The target was an HMA domain-containing protein from Methanosarcinales, possibly just one domain of it, and the binder was an antibody Fv.

Target sequence: MPVESHLIRVAHNATPSQIEGILKALVGIGGRVKVVANKNIIATFNGDYAEIIKRKPGVQLVGGVNFRGRTVRKVVKRRSKAESVTPGQQ

Starting Fv: VH: QVQLQQSGPRLVRPSQTLSLTCAISGDSIGKKYFVLNWIRQSPSRGLEWLGYTAIIYRILNDYAVSVKSRITVNPDTSRNQFTLQLNSVTPEDTALYYCARLDLDSYPLYWGQGTLVTVSS VL: QSALTQPASVSGSPGQSITISCTGTSSDVGDLVFDSWYQQHPDKAPKVLLYYVSTRASGVSSRFSGSKSGNTASLTISGLQAEDQADYHCSSVAIDEGYVFGGGTKLTVL

Backbone model:
């Protein structure tokens, strides 16, 4: 899987220790943490590690490969093997 | 109550580096996990998040795309503060600059008092 | 343009309810996660009202409520009072842009 941006949503009731654990895991897989705000984290990392991040205590959602809100179609790519299916086109 | 105190120049000449400091009273940034932000506000662009630093395992940082080539945010655990350096400023960088601290366990953000920085000759 | 669009101004009379909208410009619903609403009186730092779209910060009146539908977050202020006259800013987390704010809405209480 390529290195792409991911949204990690932290559970509303996650403890500070759980949030720390998530951030440490992201750094540990070679990720770069772009934003931390109110239990939403944007990080870039190799998508092959998405399941490992998803299993960390306190993770509610790892937003799959988001194709960047684009109107440009991904027909050549068709679909990645990421766990998430690209949301329907308009 | 935790307080953030800002310091730094109010006037900076074009092409120079803007440097601001945010001192944190209370808990140590080296022992608590804080996300330490800089945000600015101008009439033309409103509120803009500029970037963050945090000490989680090691120093983390990242910045808004609009300033990424010119900005550095650094923590200083020995003085319990963090800094903003914005290089090569232009009049477009004139703004009210805020530091803001996010505790991993608390909401809302803790904000500094703001520092109005004018960039002009 | 900005990733989040707010009306430049809204107005209401005391006792009325008003709603301020914050609309994302992304064509992909997953690109934006609406986060917070901030109130800012003149010469003051912004103060958070709501986070996680609809959770009120400590000490914030139940007159303030938030919701989201599709690509639009809304702040509703019921029982409008003179002290509610202020600027209101929405914010979101955007994958490509980081943390972003709307342009702000000036609320005038008539």
């Amino acid at each position: 899987m390529p290195v792409e941006s991911h949204l990690i949503r932290v559970a509303h009731n996650a403890t500070p220790s759980q949030i720390e654990g998530i951030l440490k895991a992201l750094v540990g897989i070679g990720g770069r943490v772009k934003v931390v705000a109110n239990k939403n984290i944007i990080a870039t990392f190799n998508g092959d590690y998405a399941e490992i991040i998803k299993r960390k205590p306190g993770v509610q959602l790892v937003g799959g490969v988001n194709f960047r809100g684009r109107t440009v179609r991904k027909v050549v790519k068709r679909r990645s093997k990421a766990e998430s299916v690209t949301p329907g086109q308009q | 109550q935790v307080q953030l105190q800002q310091s730094g120049p109010r006037l900076v000449r074009p092409s120079q580096t803007l440097s601001l400091t945010c001192a944190i009273s209370g808990d140590s940034i080296g022992k608590k996990y804080f996300v330490l932000n800089w945000i600015r506000q101008s009439p033309s662009r409103g509120l803009e998040w500029l970037g963050y630093t945090a000490i989680i395992y090691r120093i983390l940082n990242d910045y808004a795309v609009s300033v990424k080539s010119r900005i550095t945010v650094n923590p200083d655990t020995s003085r319990n503060q963090f800094t903003l350096q914005l290089n090569s400023v232009t009049p477009e960088d004139t703004a009210l600059y805020y530091c803001a601290r996010l505790d991993l366990d608390s909401y809302p953000l803790y904000w500094g008092q703001g520092t109005l920085v004018t960039v002009s000759s | 343009q900005s990733a989040l669009t707010q009306p430049a101004s809204v107005s209401g009379s005391p006792g009325q309810s008003i709603t301020i909208s914050c609309t994302g410009t992304s064509s992909d619903v997953g690109d934006l996660v609406f986060d917070s609403w901030y109130q800012q009186h003149p010469d003051k730092a912004p103060k958070v009202l709501l986070y996680y779209v609809s959770t009120r910060a400590s000490g914030v009146s139940s007159r303030f409520s938030g919701s989201k539908s599709g690509n639009t977050a809304s702040l509703t202020i019921s029982g409008l009072q003179a002290e509610d006259q202020a600027d209101y800013h929405c914010s979101s987390v955007a994958i490509d842009e980081g943390y972003v704010f709307g342009g702000g809405t000036k609320l005038t209480v008539l």

The site spanned a helix (Pro16 to Val27), strands including Ser5 to Val10 and Arg32 to Ala37, and loops carrying His12, Asn38 and Lys39. Binder residues are marked VH or VL, and unmarked residues belong to the target. Numbering is sequential along each chain, not by an antibody scheme. All structures and outcomes here were computed, so they are plausible predictions that no experiment has checked.

Each mutant was made from and compared with the incumbent, the best design so far. Replacements were carried forward only where stated.

## Mutant 1

VH K32S + VL D35V was predicted to diminish binding. VH Lys32 had no stable contact, whereas VL Asp35 had hydrogen-bonded to Asn38, which a valine side chain cannot do. That loss is the likely cause, although the mutant could not be reliably placed on the target.

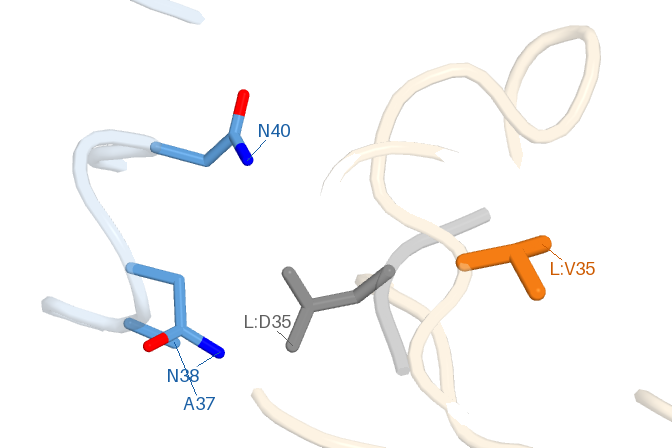
VL D35V overlaid on the earlier pose, with the old side chain gray, the new one orange, and target Ala37, Asn38 and Asn40 blue. In every panel, a dashed line is a polar contact in that particular model; some don't hold up in repeat predictions, and the text doesn't count them.

## Mutant 2

VH Y33F+Y107G + VL F34L+D35V came out behind in the prediction. It removed the VH Tyr33 hydroxyl that bonded to Glu20, the VH Tyr107 ring against Asn38 and Lys39, and the VL Asp35 bond. With the new pose uncertain, none could be singled out.

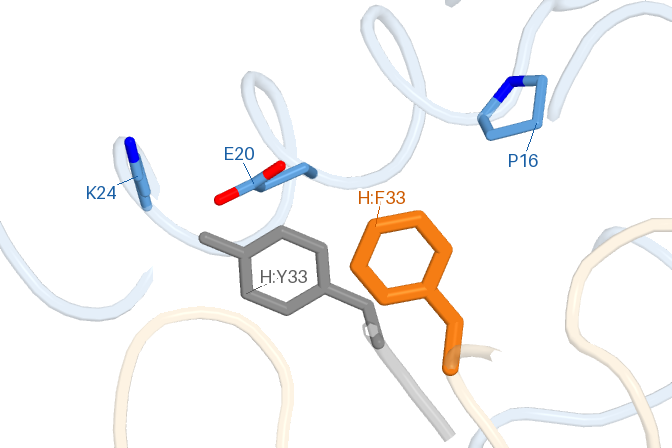
VH Y33F near Pro16, Glu20 and Lys24.

## Mutant 3

Predicted binding diminished with VH V35L + VL Y52T. VH Val35 had rested on Val36, and VL Tyr52 on His12 and Lys39. No dependable pose emerged, but leucine may have crowded the strand, or threonine fallen short of the loops.

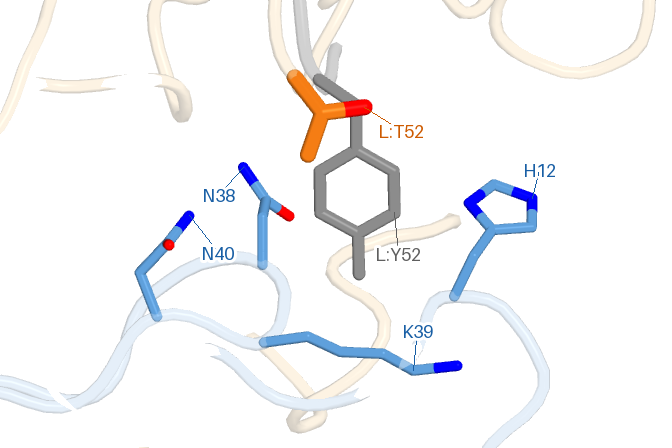
VL Y52T overlaid on the earlier pose, beside His12 and Lys39.

## Mutant 4

VH Y57F+L104D+Y107G + VL D35V fell behind in the prediction. VH Tyr57 had touched Lys24, and VH Leu104 Ile19. The new geometry was unresolved, but a charge beside hydrophobic Ile19 and lost contacts around Asn38 were plausible costs.

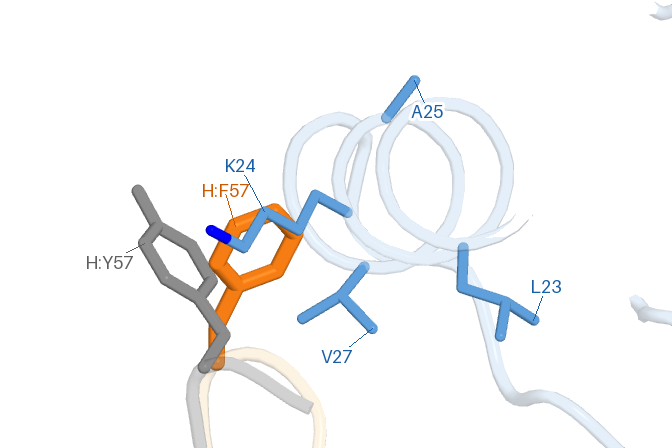
VH Y57F overlaid on the earlier pose, near Leu23, Lys24 and Val27.

## Mutant 5

The prediction put VH Y33N + VL D35A behind. The original residues had hydrogen-bonded to Glu20 and Asn38, respectively. Asparagine can still form such bonds and alanine cannot, which casts suspicion on the VL replacement, though no trustworthy pose confirmed it.

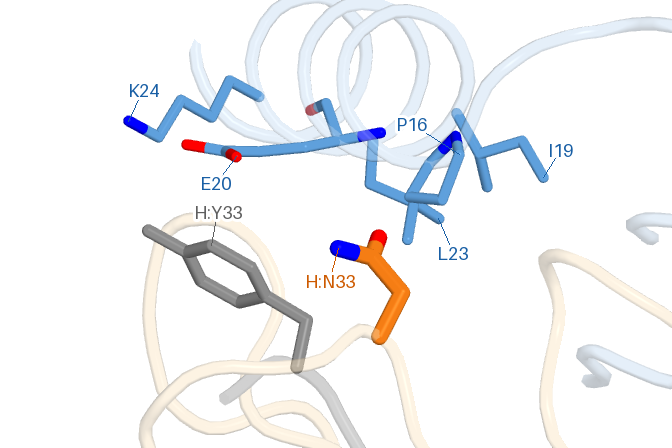
VH Y33N overlaid on the earlier pose, near Pro16, Ile19 and Glu20.

## Mutant 6

VH Y33N+Y52E + VL V33F+I95W was predicted to diminish binding. VH Tyr52 had lain against Val33 and Lys34 and bonded to the Val33 backbone, a role glutamate probably could not fill. Bulkier VL residues may also have crowded Leu7 and Ser5, but the pose was uncertain.

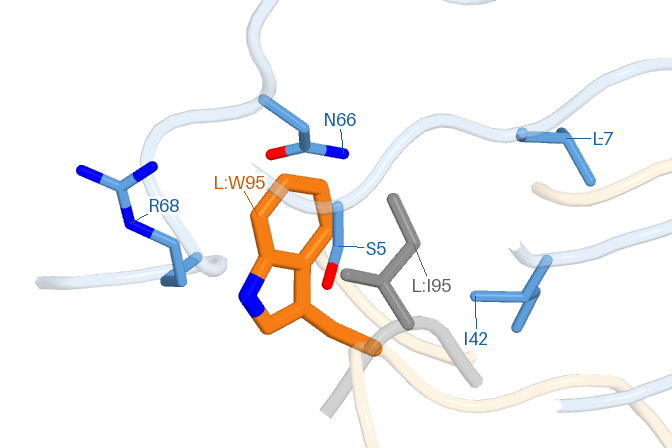
VL I95W overlaid on the earlier pose, near Ser5, Leu7 and Ile42.

## Mutant 7

VH Y33F+Y107G + VL D31H+D35V came out behind in the prediction. VL Asp31 had only grazed Arg70, so the losses at Glu20, Asn38 and Lys39, shared with mutant 2, were likelier causes. Again the complex could not be modelled reliably.

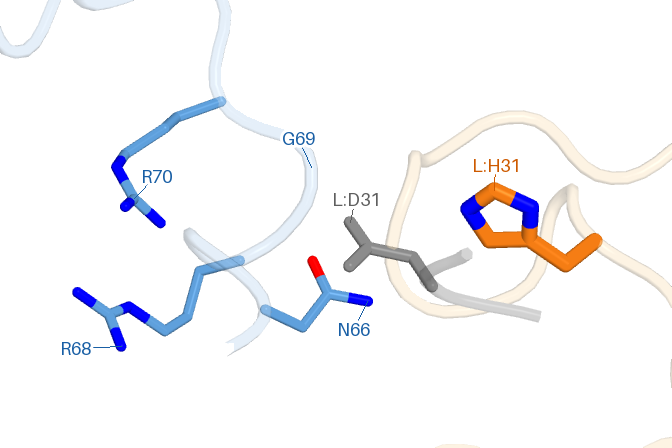
VL D31H overlaid on the earlier pose, near Arg68 and Arg70.

## Mutant 8

With VH L60D + VL S27G+D28L+Y99H, predicted binding diminished. VH Leu60 had covered Val27, and VL Tyr99 Ala37, while the other positions made little contact. More polar side chains may have suited these nonpolar spots poorly, though no clear pose showed it.

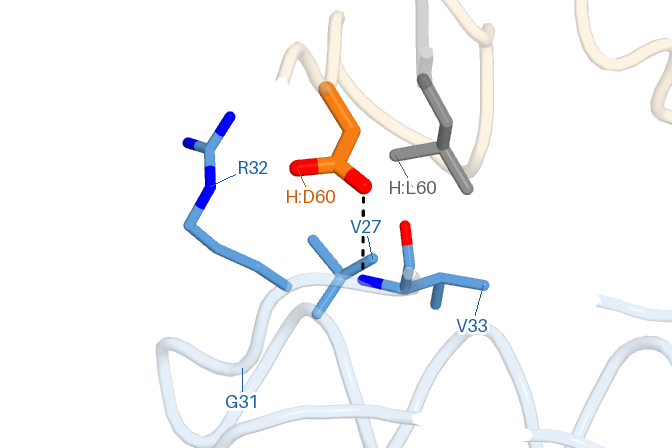
VH L60D near Val27, Arg32 and Val33.

## Mutant 9

VH Y57W+L102D was predicted to boost binding greatly and became the incumbent. Where VH Tyr57 had reached only Lys24, the broader tryptophan ring spanned Leu23, Lys24 and Val27, a largely nonpolar helix face. VH Asp102 traded leucine's packing against Val36 for glancing contact from Val36 to Asn38.

The pose shifted, bringing VH Trp49 onto Val35 and taking VH Arg58 and VH Leu60 off Val27. Better helix coverage is a plausible explanation, but neither replacement was tested alone.

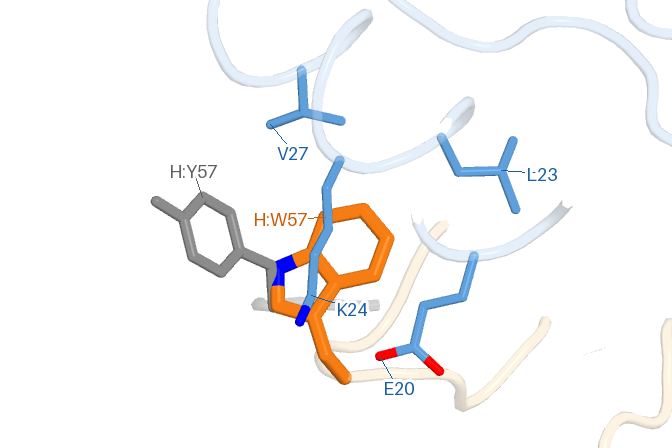
VH Y57W with Glu20, Leu23, Lys24 and Val27.

## Mutant 10

VL D28Y+D35T+A94D+D96W came out far behind in the prediction. VL Tyr28 gained packing against Val65 and VL Trp96 against Phe67, but VL Thr35 lost aspartate's hold on Asn38. The added aromatic contacts apparently could not compensate.

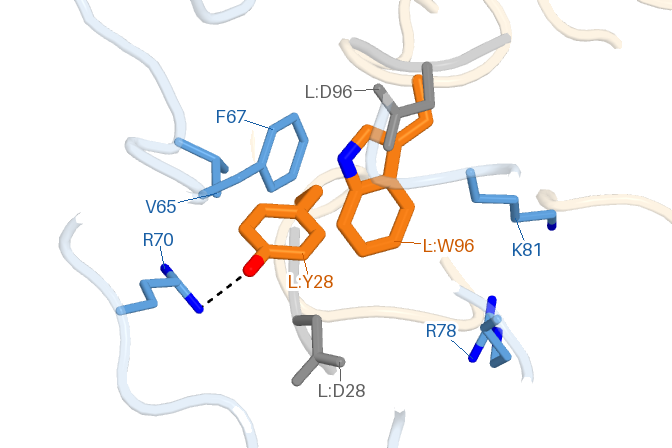
VL D28Y+D96W near Val65 and Phe67, with the old binder overlaid on the new pose.

## Mutant 11

VH Y33N + VL D31Q+Y51W+I95A came out ahead in the prediction and became the incumbent. VL Tyr51 had only brushed Asn38, whereas tryptophan lay against His12, Asn38 and Lys39. VL Ala95 gave up isoleucine's wider packing but made a backbone hydrogen bond to Ser5, perhaps because its small size let the chain approach.

In the shifted pose, VH Asn33 kept the bond to Glu20, VL Gln31 skimmed Leu7 and Gly64, and VH Asn37 gained a bond to the Val36 backbone. The predicted gain belonged to the set as a whole.

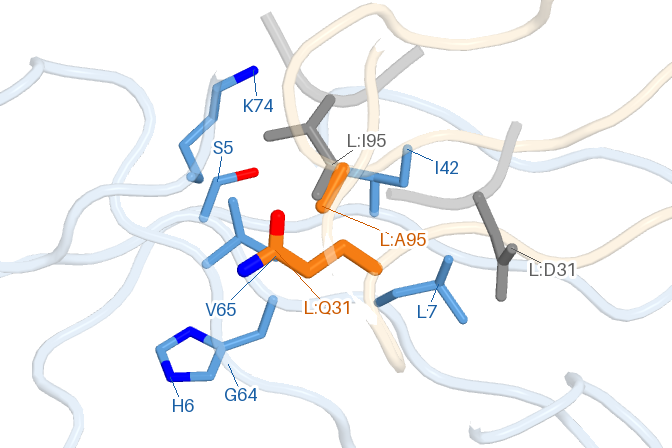
VL I95A+D31Q near Ser5, Leu7 and Gly64.

## Mutant 12

VH N33R + VL D35T+V93M+A95T was predicted to diminish binding. VH Arg33 formed a salt bridge with Glu20, VL Met93 exchanged Leu7 for Val35 and Ala37, and VL Thr95 moved its backbone bond from Ser5 to Lys34. However, VL Thr35 lost the bonds to Asn38 and Asn40, and VH Leu109 also left Asn38, which probably outweighed the gains.

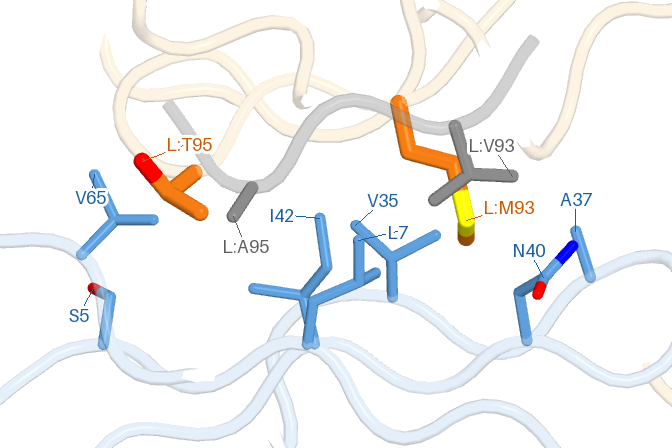
VL V93M+A95T near Ser5, Val35, Ala37 and Ile42.

## Mutant 13

The prediction placed VH W57Y+L104G + VL G30E+L32Y far behind. VH Tyr57 lacked tryptophan's reach to Glu20 and Leu23, and VH Gly104 had no side chain to cover Pro16 and Ile19. New hydrogen bonds, from VH Gly104 to Lys39 and VL Glu30 to Asn66, seemed a poor exchange for that helix packing.

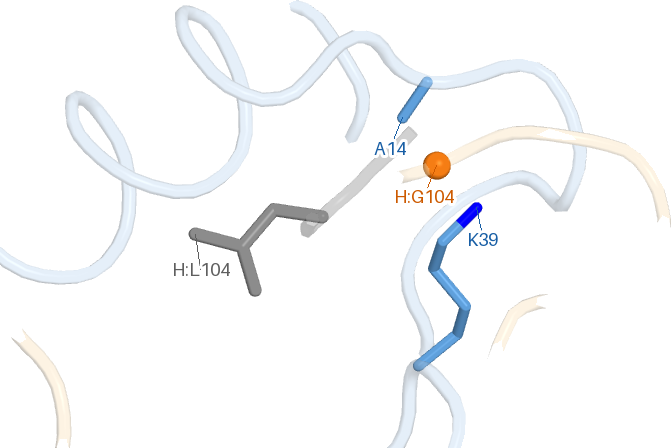
VH L104G near Ala14 and Lys39, with the old binder overlaid on the new pose.

## Mutant 14

Predicted binding diminished sharply with VH D105Y + VL A95Q. VH Tyr105 reached Pro16 and Ile19 at the expense of a backbone bond to Lys39, while VL Gln95 added a bond to Ser5. These local changes hardly explained so large a drop. The cost may have lain in the shifted pose, which broke the bonds from VH Asn33 to Glu20 and VH Asn37 to Val36.

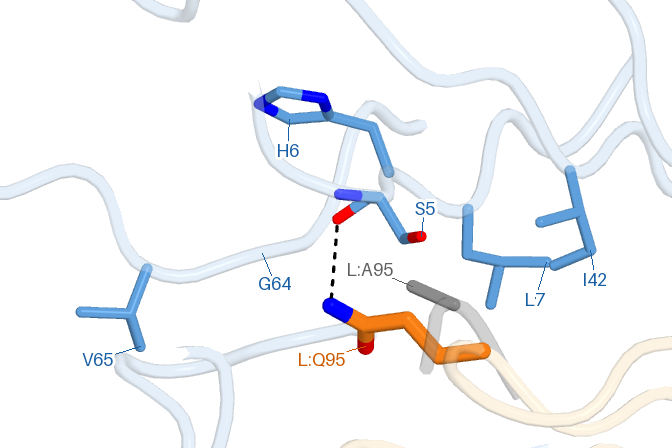
VL A95Q near Ser5, His6 and Leu7.

## Mutant 15

VL D35V+W51Y finished far behind in the prediction. Valine lost aspartate's bonds to Asn38 and Asn40, and tyrosine kept only a light touch on Asn38 where tryptophan had also covered His12 and Lys39. Both replacements loosened the grip on the same loop, which may explain the size of the loss.

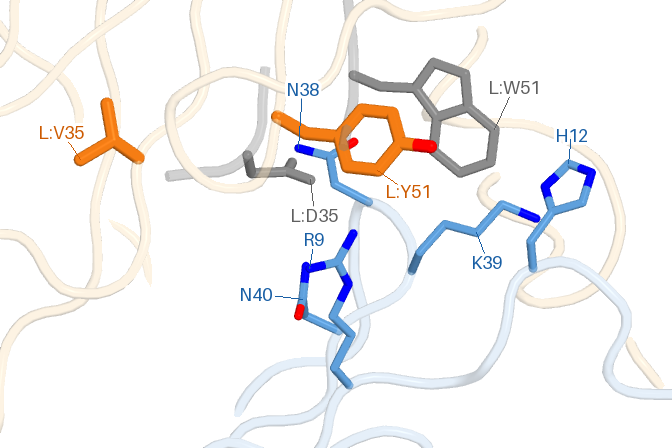
VL D35V+W51Y with His12, Asn38, Lys39 and Asn40.

## Mutant 16

VH L109D + VL W51Y was predicted to diminish binding. VH Asp109 lost leucine's packing and backbone bond at Asn38, and the smaller VL Tyr51 scarcely reached His12 and Asn38. As the pose moved, VH Asn33 also let go of Glu20.

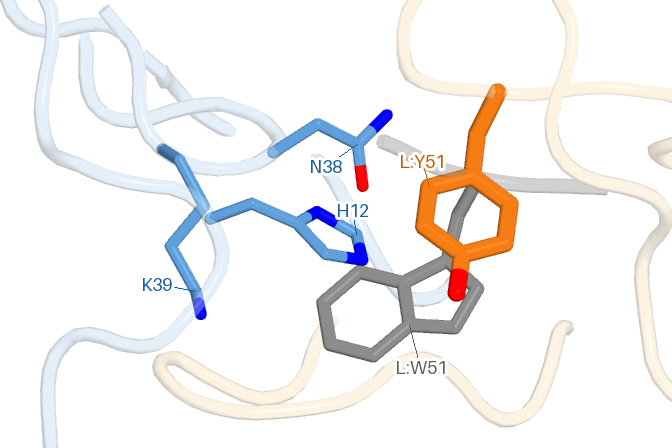
VL W51Y beside His12, Asn38 and Lys39.

## Mutant 17

VH L109D + VL Q31D left predicted binding about level, and the incumbent stayed. VH Asp109 again lost Asn38, while VL Asp31 skimmed Leu7 and Gly64 as glutamine had. Since VH L109D was tolerated here, VL W51Y was the likelier cause of the decline in mutant 16.

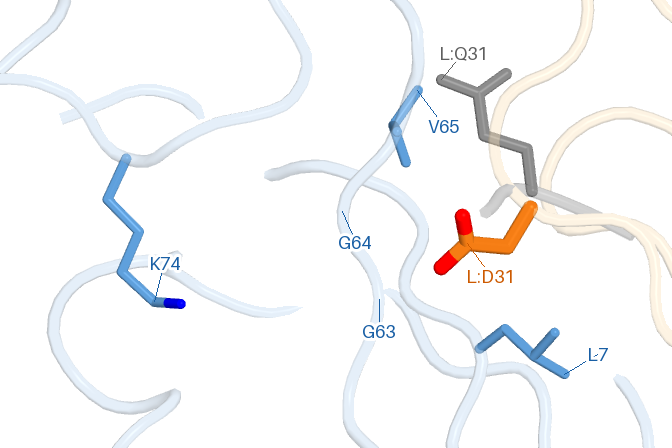
VL Q31D near Leu7, Gly63 and Gly64.

## The resulting design

Mutant 11 was the best overall, far ahead of the start in the prediction and with a confidently modelled interface. It carried VH Y33N+Y57W+L102D + VL D31Q+Y51W+I95A.

Final Fv: VH: QVQLQQSGPRLVRPSQTLSLTCAISGDSIGKKNFVLNWIRQSPSRGLEWLGYTAIIWRILNDYAVSVKSRITVNPDTSRNQFTLQLNSVTPEDTALYYCARDDLDSYPLYWGQGTLVTVSS VL: QSALTQPASVSGSPGQSITISCTGTSSDVGQLVFDSWYQQHPDKAPKVLLWYVSTRASGVSSRFSGSKSGNTASLTISGLQAEDQADYHCSSVAADEGYVFGGGTKLTVL

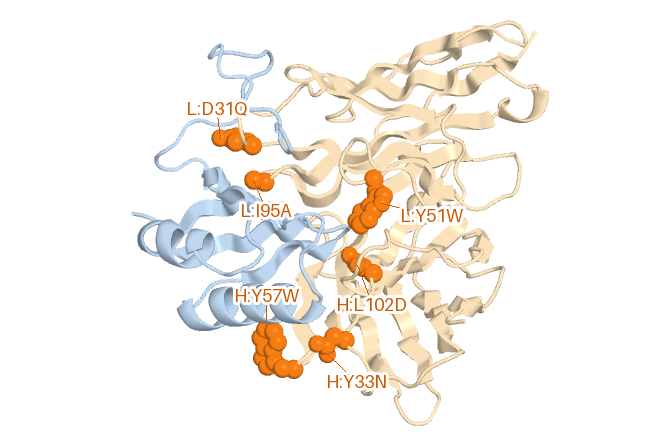
The final complex, with the target pale blue, the binder pale orange and side chains that differ from the start as orange spheres.

## What the target wanted

On the helix, the predictions favored broad hydrophobic cover: tryptophan at VH 57 over Leu23, Lys24 and Val27, and leucine at VH 104 against Pro16 and Ile19, with a hydrogen-bond donor at VH 33 for Glu20. Around Asn38 they favored aspartate at VL 35, along with large aromatics at VL 51 and VL 52 against His12 and Lys39. Along the strands, the best design held tyrosine at VH 52, aspartate at VH 102 reaching the Asn38 backbone, and compact side chains at VL 93 and VL 95.

Because replacements came in groups, these preferences are inferences. The most consistent warning was against replacing VL Asp35, as every mutant that did so fell behind. The predictions also disfavored shrinking the tryptophans at VH 57 and VL 51, removing hydrophobic cover from the helix, and adding new contacts at the expense of the hydrogen bonds around Asn38 and Lys39.